Scientist: The target is a DUF6935 domain-containing protein from Bacillota.

Its sequence: MSEITLNNLPKTLDELKAMPQAALTVPEEVAALTVAALALYPENPAETEKMLDFLRGPRPLNGIDKQFIRDRFRGKEYLMRSYLVGSTPENNYTPVQPYRVTVSENNYSRTQFVDGYLTLYVACSGADSPRPLKLRNKPSTGQWFLWEQQLLTGIRIPQVADPWA

The starting minibinder: RRLSRDELKEEIRELKEEMEEIDDEDEYYEAFLEYWDIAEQFRDKLEEEDEEDLAELIELYEEVQDEEDELIELMDELYRRRRRRR

Predicted starting complex, target first:
């Protein structure tokens, strides 16, 4: 289990690239940067897409990927705050500072490692189980790139948005 | 060996049905990784065939997305069952 501290949440691709984790050589850091990139989506979808293209390296988003993300975020500006330590449905997913992302492995995280894939799990205050994302290694540089993510599904609405709360 | 989009969709459906019967958390996570590889192949196949019938492609994509949502919700349920035994 790793806790990754994000000094800020980037608002531009240049800010993301300036972060210490942007070398992409530590897979847990790539998971945390993915959380940071997606956190911008409600404010600036186009910039999030540029950030995700950076994190995905030689495999930029296609139209199906963009539709998936757009559909998942519809009406759910709170989604990515749920991955930041201190957030709860009861506090409108308001994290504590400094921003931190908790990343872990399970017994199956490395079953595809010989093929260059690693599956990591990100703790979420709005779901009962941590959410997976898959990374791919580029052996020539030692970098890890975002391959697939399932961070946008099944996150409980915050208490302030629940009419029956 | 490359499967057709219809073959991939059928595999996705079959894996989901099998996963709905899995009662063991570790077995479920292993099956989820297999499902995820096939769902990725399906999405890549849709992108290759995006010019023939856009409405049909979007509908197929949405069906696979709905199945992924259900599998994530089952993951939550199995995780909760584990917690009750504590």
């Amino acid at each position: 289990m790793s806790e990754i501290t994000l000094n800020n949440l980037p608002k531009t691709l240049d800010e993301l690239k300036a972060m210490p984790q942007a070398a992409l050589t530590v897979p847990e850091e790539v998971a945390a940067l993915t959380v940071a990139a997606l956190a911008l989506y409600p404010e600036n979808p186009a910039e999030t897409e540029k950030m995700l293209d950076f994190l995905r390296g030689p495999r930029p988003l296609n139209g199906i990927d963009k539709q998936f993300i757009r559909d998942r975020f519809r009406g759910k500006e709170y989604l990515m705050r749920s991955y930041l330590v201190g957030s709860t449905p009861e506090n409108n997913y308001t994290p504590v500072q400094p921003y931190r992302v908790t990343v872990s492995e399970n017994n199956y995280s490395r079953t595809q490692f010989v093929d260059g894939y690693l599956t990591l799990y990100v703790a979420c205050s709005g779901a009962d189980s941590p959410r997976p994302l898959k990374l791919r290694n580029k052996p020539s540089t030692g970098q890890w790139f975002l391959w697939e993510q399932q961070l946008l599904t099944g996150i409980r609405i915050p208490q302030v948005a629940d009419p029956w709360a | 060996r490359r499967l057709s989009r219809d073959e991939l969709k059928e595999e996705i459906r079959e894996l989901k049905e099998e996963m709905e019967e899995i009662d063991d958390e570790d077995e479920y996570y292993e099956a989820f990784l297999e499902y995820w590889d096939i769902a990725e192949q399906f999405r890549d196949k849709l992108e290759e065939e995006d010019e023939e019938d856009l409405a049909e492609l979007i509908e197929l994509y949405e069906e696979v997305q709905d199945e992924e949502d259900e599998l994530i919700e089952l993951m939550d349920e199995l995780y909760r069952r584990r917690r009750r035994r504590r």

All structures and binding effects here are computed predictions, not measurements.

Is the binder mutant with p.Tyr29Asn and p.Asp76Gln an improvement over the starting design?

Colleague: No, it's predicted to be a large step backward. Originally, Tyr29 rests against target Tyr121, while Asp76 hydrogen-bonds to target Ser129 and forms a salt bridge with target Arg131. Removing the ring and the charge may weaken both patches, but the mutant can't be placed reliably.

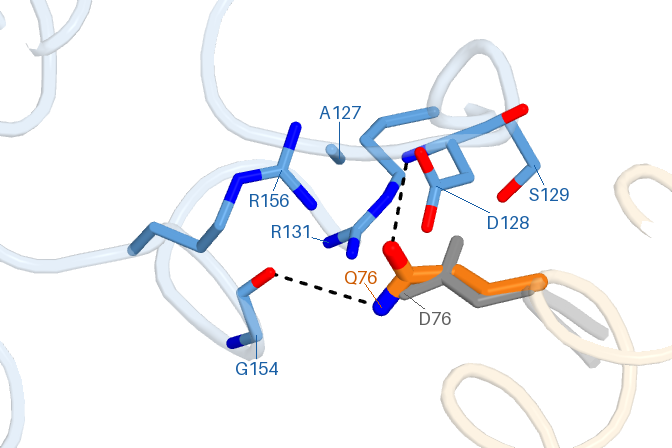
The p.Asp76Gln change, old side chain gray and new orange, with target residues including Ser129 and Arg131 in blue. The close-ups each come from a single predicted structure, whose polar contacts are dashed; only those that persist from model to model count as bonds in the text.

Scientist: What's your best estimate for p.Phe32Met, p.Glu47Ser and p.Asp76Tyr: do they strengthen, weaken or preserve binding?

Colleague: They weaken it greatly, by this estimate. Phe32 originally touches target Pro132, and Glu47 target Asn62. A bulky, neutral tyrosine may not suit Asp76's polar surroundings, though the new contacts are uncertain.

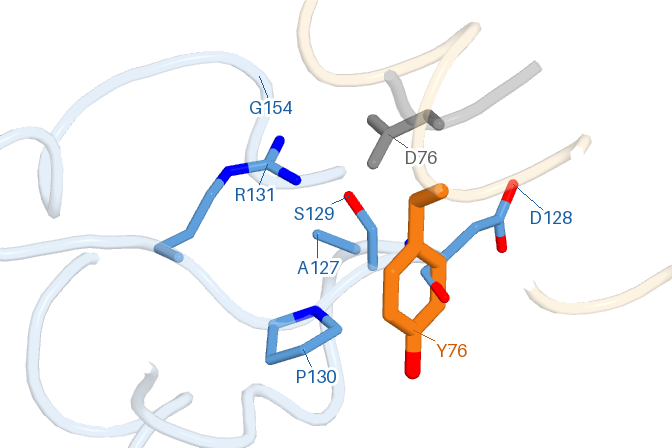
The p.Asp76Tyr change, overlaid on the earlier pose, near target Asp128, Ser129 and Arg131.

Scientist: What happens to binding when the binder carries p.Trp36Arg, p.Glu47Asp and p.Asp76Gln?

Colleague: Predicted binding deteriorates sharply. The mutant gives up Asp76's charge and the broad Trp36 ring, which lies across target Pro132 to Lys134 and Glu148 to Gln150. No dependable arrangement emerges, so I can't apportion the loss.

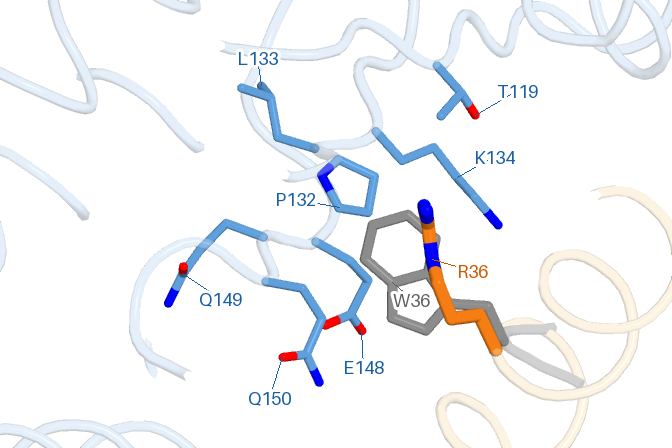
The p.Trp36Arg change, overlaid on the earlier pose, near target Pro132, Lys134 and Glu148.

Scientist: Is the mutant with p.Trp36Lys, p.Asp37Ala and p.Glu47Phe an improvement?

Colleague: No, it's predicted to be on par. Lys36 pairs with target Glu148 and hydrogen-bonds to target Gln150, and Phe47 meets target Ile64. These gains may offset losing the tryptophan ring and Asp37's bonds to target Gln112 and Lys134.

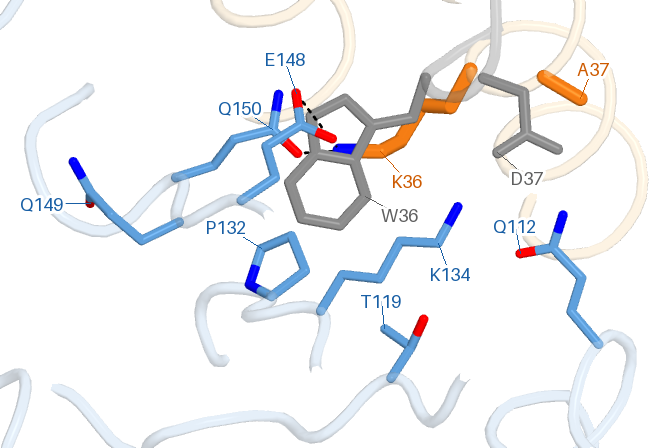
The p.Trp36Lys and p.Asp37Ala changes, with target Gln112, Lys134 and Glu148.

Scientist: Would you estimate that p.Asp69Gln, p.Met75Tyr and p.Asp76Ser strengthen, weaken or preserve binding?

Colleague: They're expected to weaken it severely. Asp69 and Asp76 originally pair with target Arg72 and Arg131, while Met75 only grazes the target. Neutralizing both acids is a plausible cause, but there's no trustworthy bound structure to confirm it.

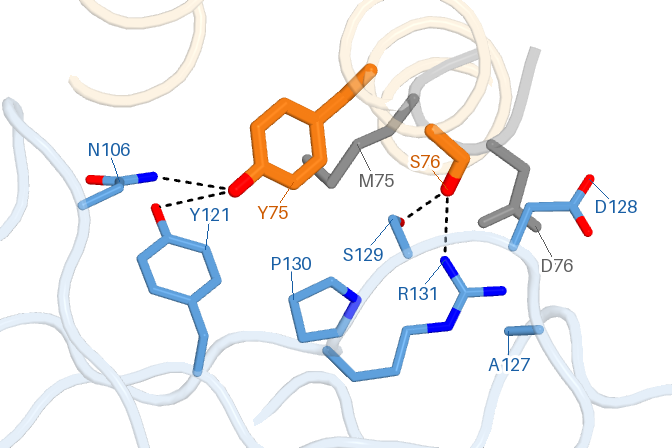
The p.Asp76Ser and p.Met75Tyr changes, with target Ser129, Pro130 and Arg131.

Scientist: How does binding respond to p.Asp37Glu, p.Glu40Leu and p.Asp76Ala?

Colleague: It deteriorates markedly in the prediction. The binder shifts, and these positions lose their salt bridges to target Lys134, Arg59 and Arg131, respectively. Leu40 still leans on target Glu148, but Glu37 and Ala76 hardly reach the target.

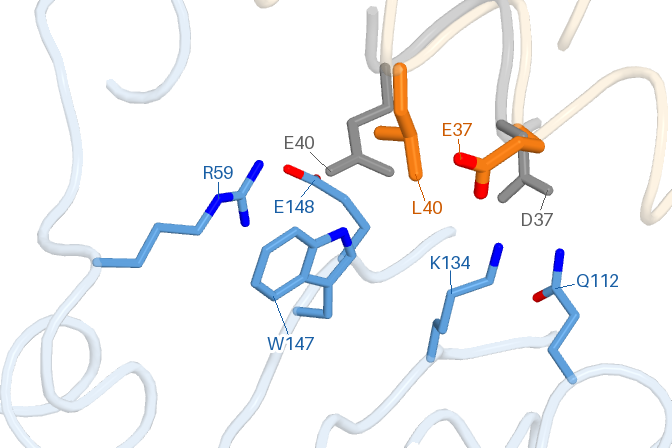
The p.Glu40Leu and p.Asp37Glu changes, with target Arg59, Lys134 and Glu148.

Scientist: Do p.Glu40Ile and p.Glu62Tyr improve on the starting design?

Colleague: Yes, a predicted improvement, making this the best design so far. Glu40 and Glu62 originally sit near the target acids Glu148 and Asp71. Ile40 gives up a salt bridge to target Arg59 but stays against target Trp147 and Glu148. Tyr62 lies against target Phe68 and hydrogen-bonds to target Asp71 and the nearby backbone. Less repulsion and better packing probably help, though neither change is tested alone.

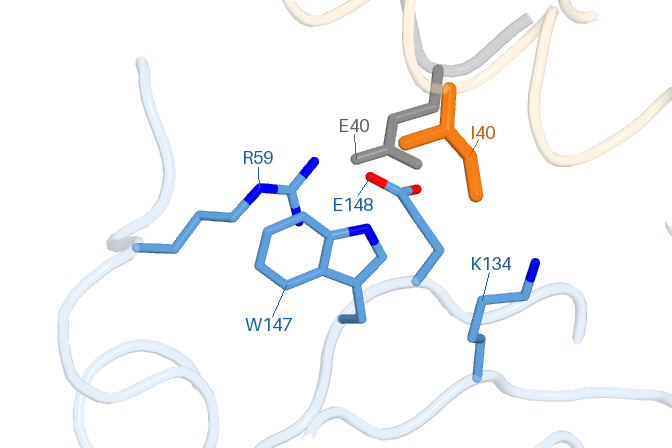
The p.Glu40Ile change, with target Arg59, Trp147 and Glu148.

Scientist: On that design, do p.Glu30Lys, p.Trp36Phe and p.Asp37Ala strengthen, weaken or preserve binding?

Colleague: They weaken it greatly, by this estimate. Yet Lys30 still meets target Tyr108, Phe36 keeps much of tryptophan's footprint, and Asp37 has little contact to lose. Elsewhere, binder Asp44 loses its bridge to target Arg59, but the contacts don't clearly explain such a drop.

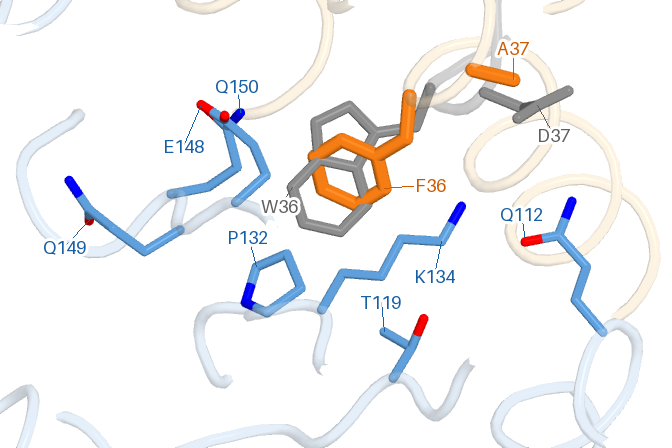
The p.Trp36Phe and p.Asp37Ala changes, with target Gln112, Pro132 and Lys134.

Scientist: What happens with p.Trp36Met, p.Asp44His and p.Asp66Asn?

Colleague: Modelled binding falls steeply. Met36 retains only target Gln150 from tryptophan's patch. His44 trades the bridge to target Arg59 for a hydrogen bond to target Asn62, and Asn66 lets go of target Arg72. Lost packing and lost charge pairing may both contribute.

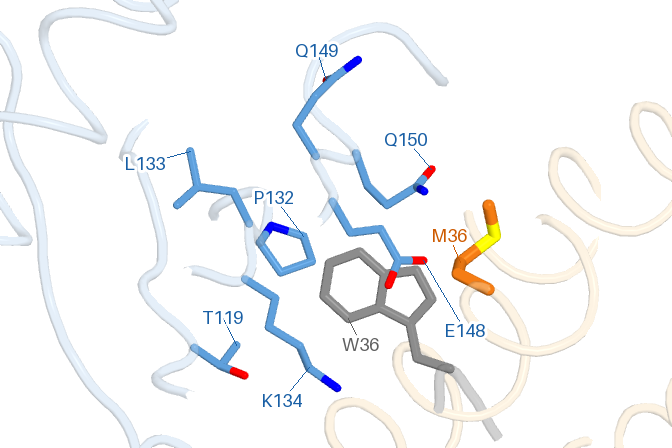
The p.Trp36Met change, with target Pro132, Lys134 and Gln150.

Scientist: Does the mutant with p.Leu57Met and p.Glu73Val beat the best design so far?

Colleague: No, it's computed to be about equal. Neither new side chain holds a lasting contact, and the old Glu73 merely brushes target Thr153 and Gly154, so little seems at stake.

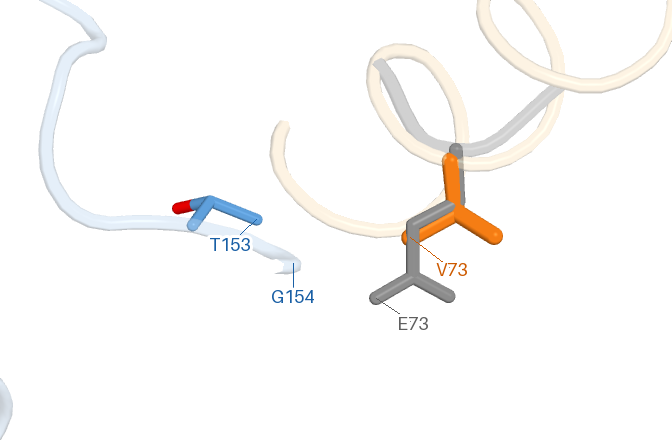
The p.Glu73Val change, with target Thr153 and Gly154.

Scientist: What's your estimate for p.Leu33Glu, p.Tyr61Phe and p.Glu68Met: stronger, weaker or preserved binding?

Colleague: Stronger, by this prediction, so these changes join the best design so far. Glu33 keeps leucine's contacts with target Tyr108 and Thr119, adding a hydrogen bond to that threonine and a salt bridge to target Lys134. An acid with a nonpolar stem plausibly suits this mixed surface. Phe61 stays against target Ile64 and Phe68, and Met68 against target Gln150, each shedding a hydrogen bond. Their separate contributions are unknown.

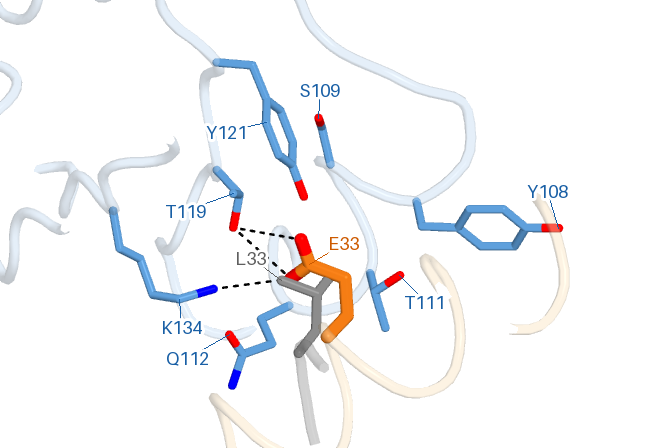
The p.Leu33Glu change, with target Tyr108, Thr119 and Lys134.

Scientist: What happens when that design carries p.Asp6Glu and p.Ile58Lys?

Colleague: Binding is expected to stay level. Binder position 6 is outside the interface. Lys58 keeps isoleucine's contact with target Ile64 and hydrogen-bonds to target Gln67, with no evident benefit. Neither change is kept.

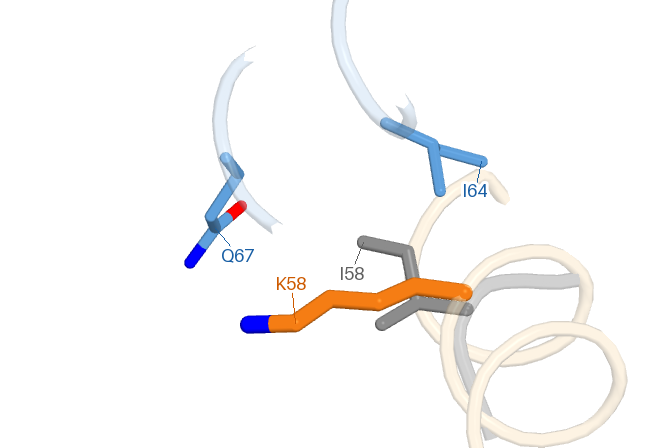
The p.Ile58Lys change, with target Ile64 and Gln67.

Scientist: Are p.Leu54Tyr and p.Asp69Glu an improvement?

Colleague: No, they're on par in the prediction, and aren't retained. Glu69 preserves the bridge to target Arg72 but loses a hydrogen bond to target Thr153. Tyr54 newly reaches target Ile64, perhaps compensating.

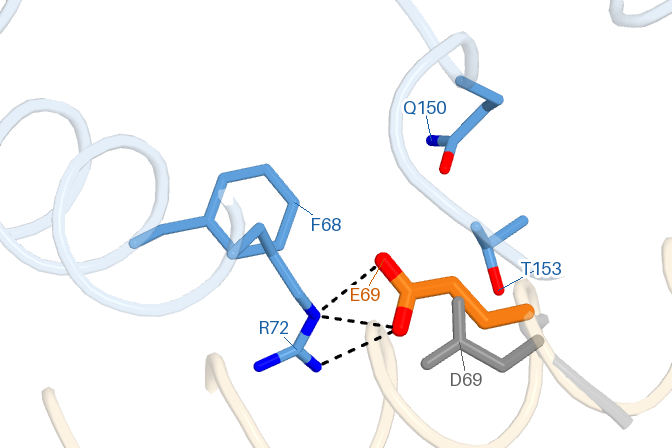
The p.Asp69Glu change, with target Arg72 and Thr153.

Scientist: Do you expect p.Trp36Lys, p.Arg43Leu and p.Phe61Lys to strengthen, weaken or preserve binding?

Colleague: To weaken it substantially, by this estimate. Lys36 loses the ring's packing and sits near target Lys134, a like charge. Leu43 forfeits salt bridges to target Asp65 and Glu148, and Lys61 loses target Phe68. The earlier Lys36 pairs with target Glu148 instead, so its effect may depend on its neighbors.

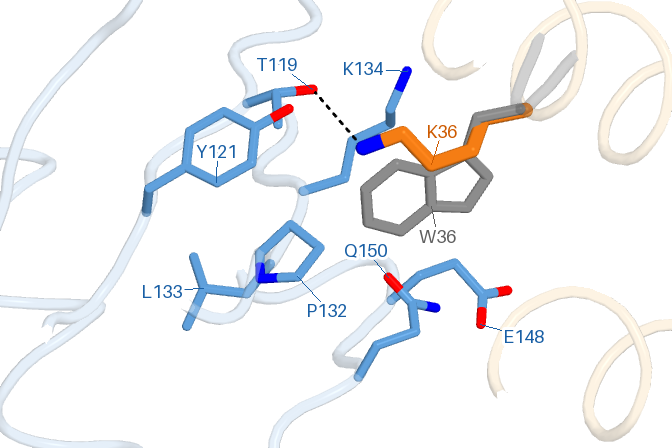
The p.Trp36Lys change, with target Thr119, Lys134 and Glu148.

Scientist: What happens when the best design so far carries p.Tyr29Asn and p.Asp76Gln?

Colleague: Predicted binding stays level, so the design stands. Asn29 keeps target Tyr108 but loses target Tyr121. Gln76 exchanges bonds to target Ser129 and Arg131 for a hydrogen bond to the backbone of target Asp128. This same pair is very costly in the starting design, so the retained changes may make the interface more forgiving.

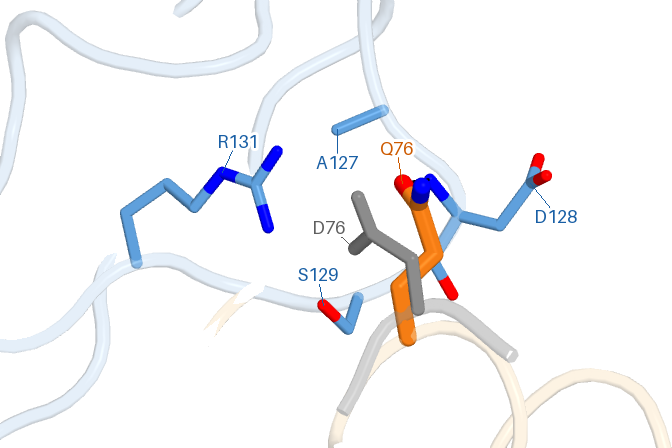
The p.Asp76Gln change, with target Ala127, Asp128, Ser129 and Arg131.

Scientist: Is the mutant with p.Glu30Lys, p.Trp36Tyr and p.Phe42Tyr any better?

Colleague: No, it's modelled as comparable and isn't kept. Tyr36 covers much of tryptophan's patch, including target Pro132 and Lys134, suggesting another ring can serve. Lys30 still touches target Tyr108, and Tyr42 stays out of the interface.

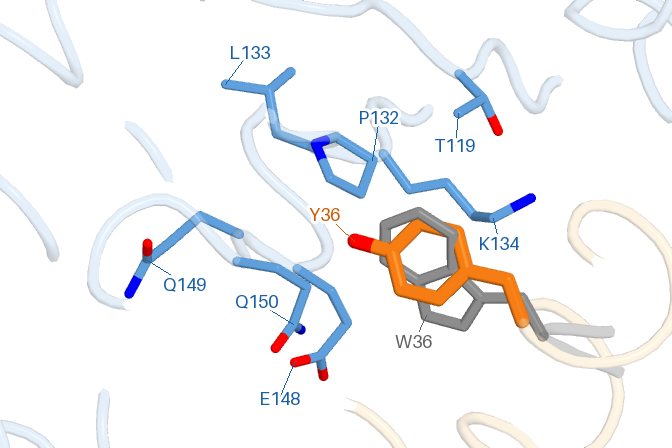
The p.Trp36Tyr change, with target Thr119, Pro132, Lys134 and Gln150.

Scientist: Would p.Trp36Phe and p.Arg82Glu strengthen, weaken or preserve binding?

Colleague: Preserve it, by this estimate, and neither is carried forward. Phe36 touches the same residues as tryptophan, lacking only the hydrogen bond to target Glu148, while Glu82 makes no stable contact. The earlier drop with Phe36 therefore probably reflects its accompanying changes or its different parent design.

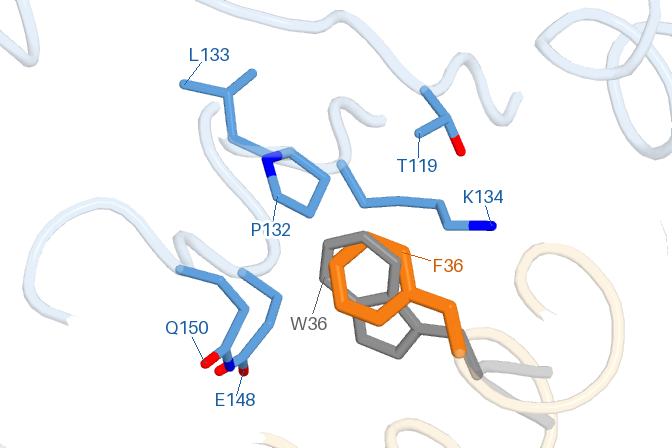
The p.Trp36Phe change, with target Pro132, Lys134 and Glu148.

Scientist: What becomes of binding with p.Met68Lys and p.Tyr79Phe?

Colleague: It's predicted to hold steady. Lys68 stays against target Gln150 and adds a bridge to target Glu148, without a net gain. Phe79 covers target Asp128 to Pro130 as tyrosine does, so the hydroxyl seems dispensable.

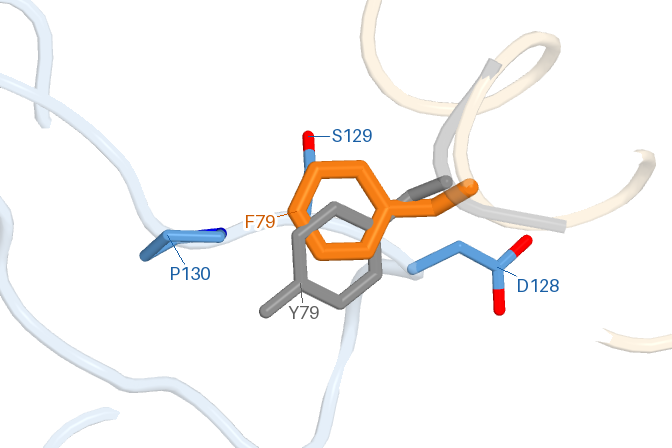
The p.Tyr79Phe change, with target Asp128, Ser129 and Pro130.

Scientist: Which design comes out best overall?

Colleague: The one carrying p.Leu33Glu, p.Glu40Ile, p.Tyr61Phe, p.Glu62Tyr and p.Glu68Met. It's predicted to bind far better than the start, with a confidently modelled interface.

Its sequence: RRLSRDELKEEIRELKEEMEEIDDEDEYYEAFEEYWDIAIQFRDKLEEEDEEDLAELIELFYEVQDEMDELIELMDELYRRRRRRR

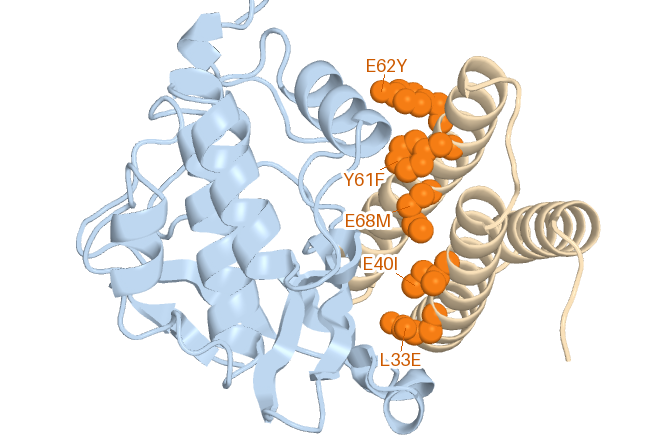
The whole final complex, target pale blue and binder pale orange, with side chains that differ from the start as orange spheres.

Scientist: So what does this target want from a binder?

Colleague: On the binder's second helix, the predictions favor an aromatic ring at 36, spread over target Pro132, Lys134 and Gln150. Flanking it are Glu33, pairing with target Lys134, and nonpolar Ile40, against target Trp147.

On the third helix, they favor rings at 61 and 62 around target Phe68, with Tyr62 bonding to target Asp71, and a ring at 79 over target Pro130. Acids at 69 and 76 complement target Arg72 and Arg131, although the improved design tolerates Gln76. Position 68 accepts methionine or lysine.

The predictions argue against acids at 40 and 62, beside the target's own acids, and generally against removing several salt bridges or ring contacts together. Because every mutant combines changes, these preferences are inferences, and a change tolerated in one design may be costly in another.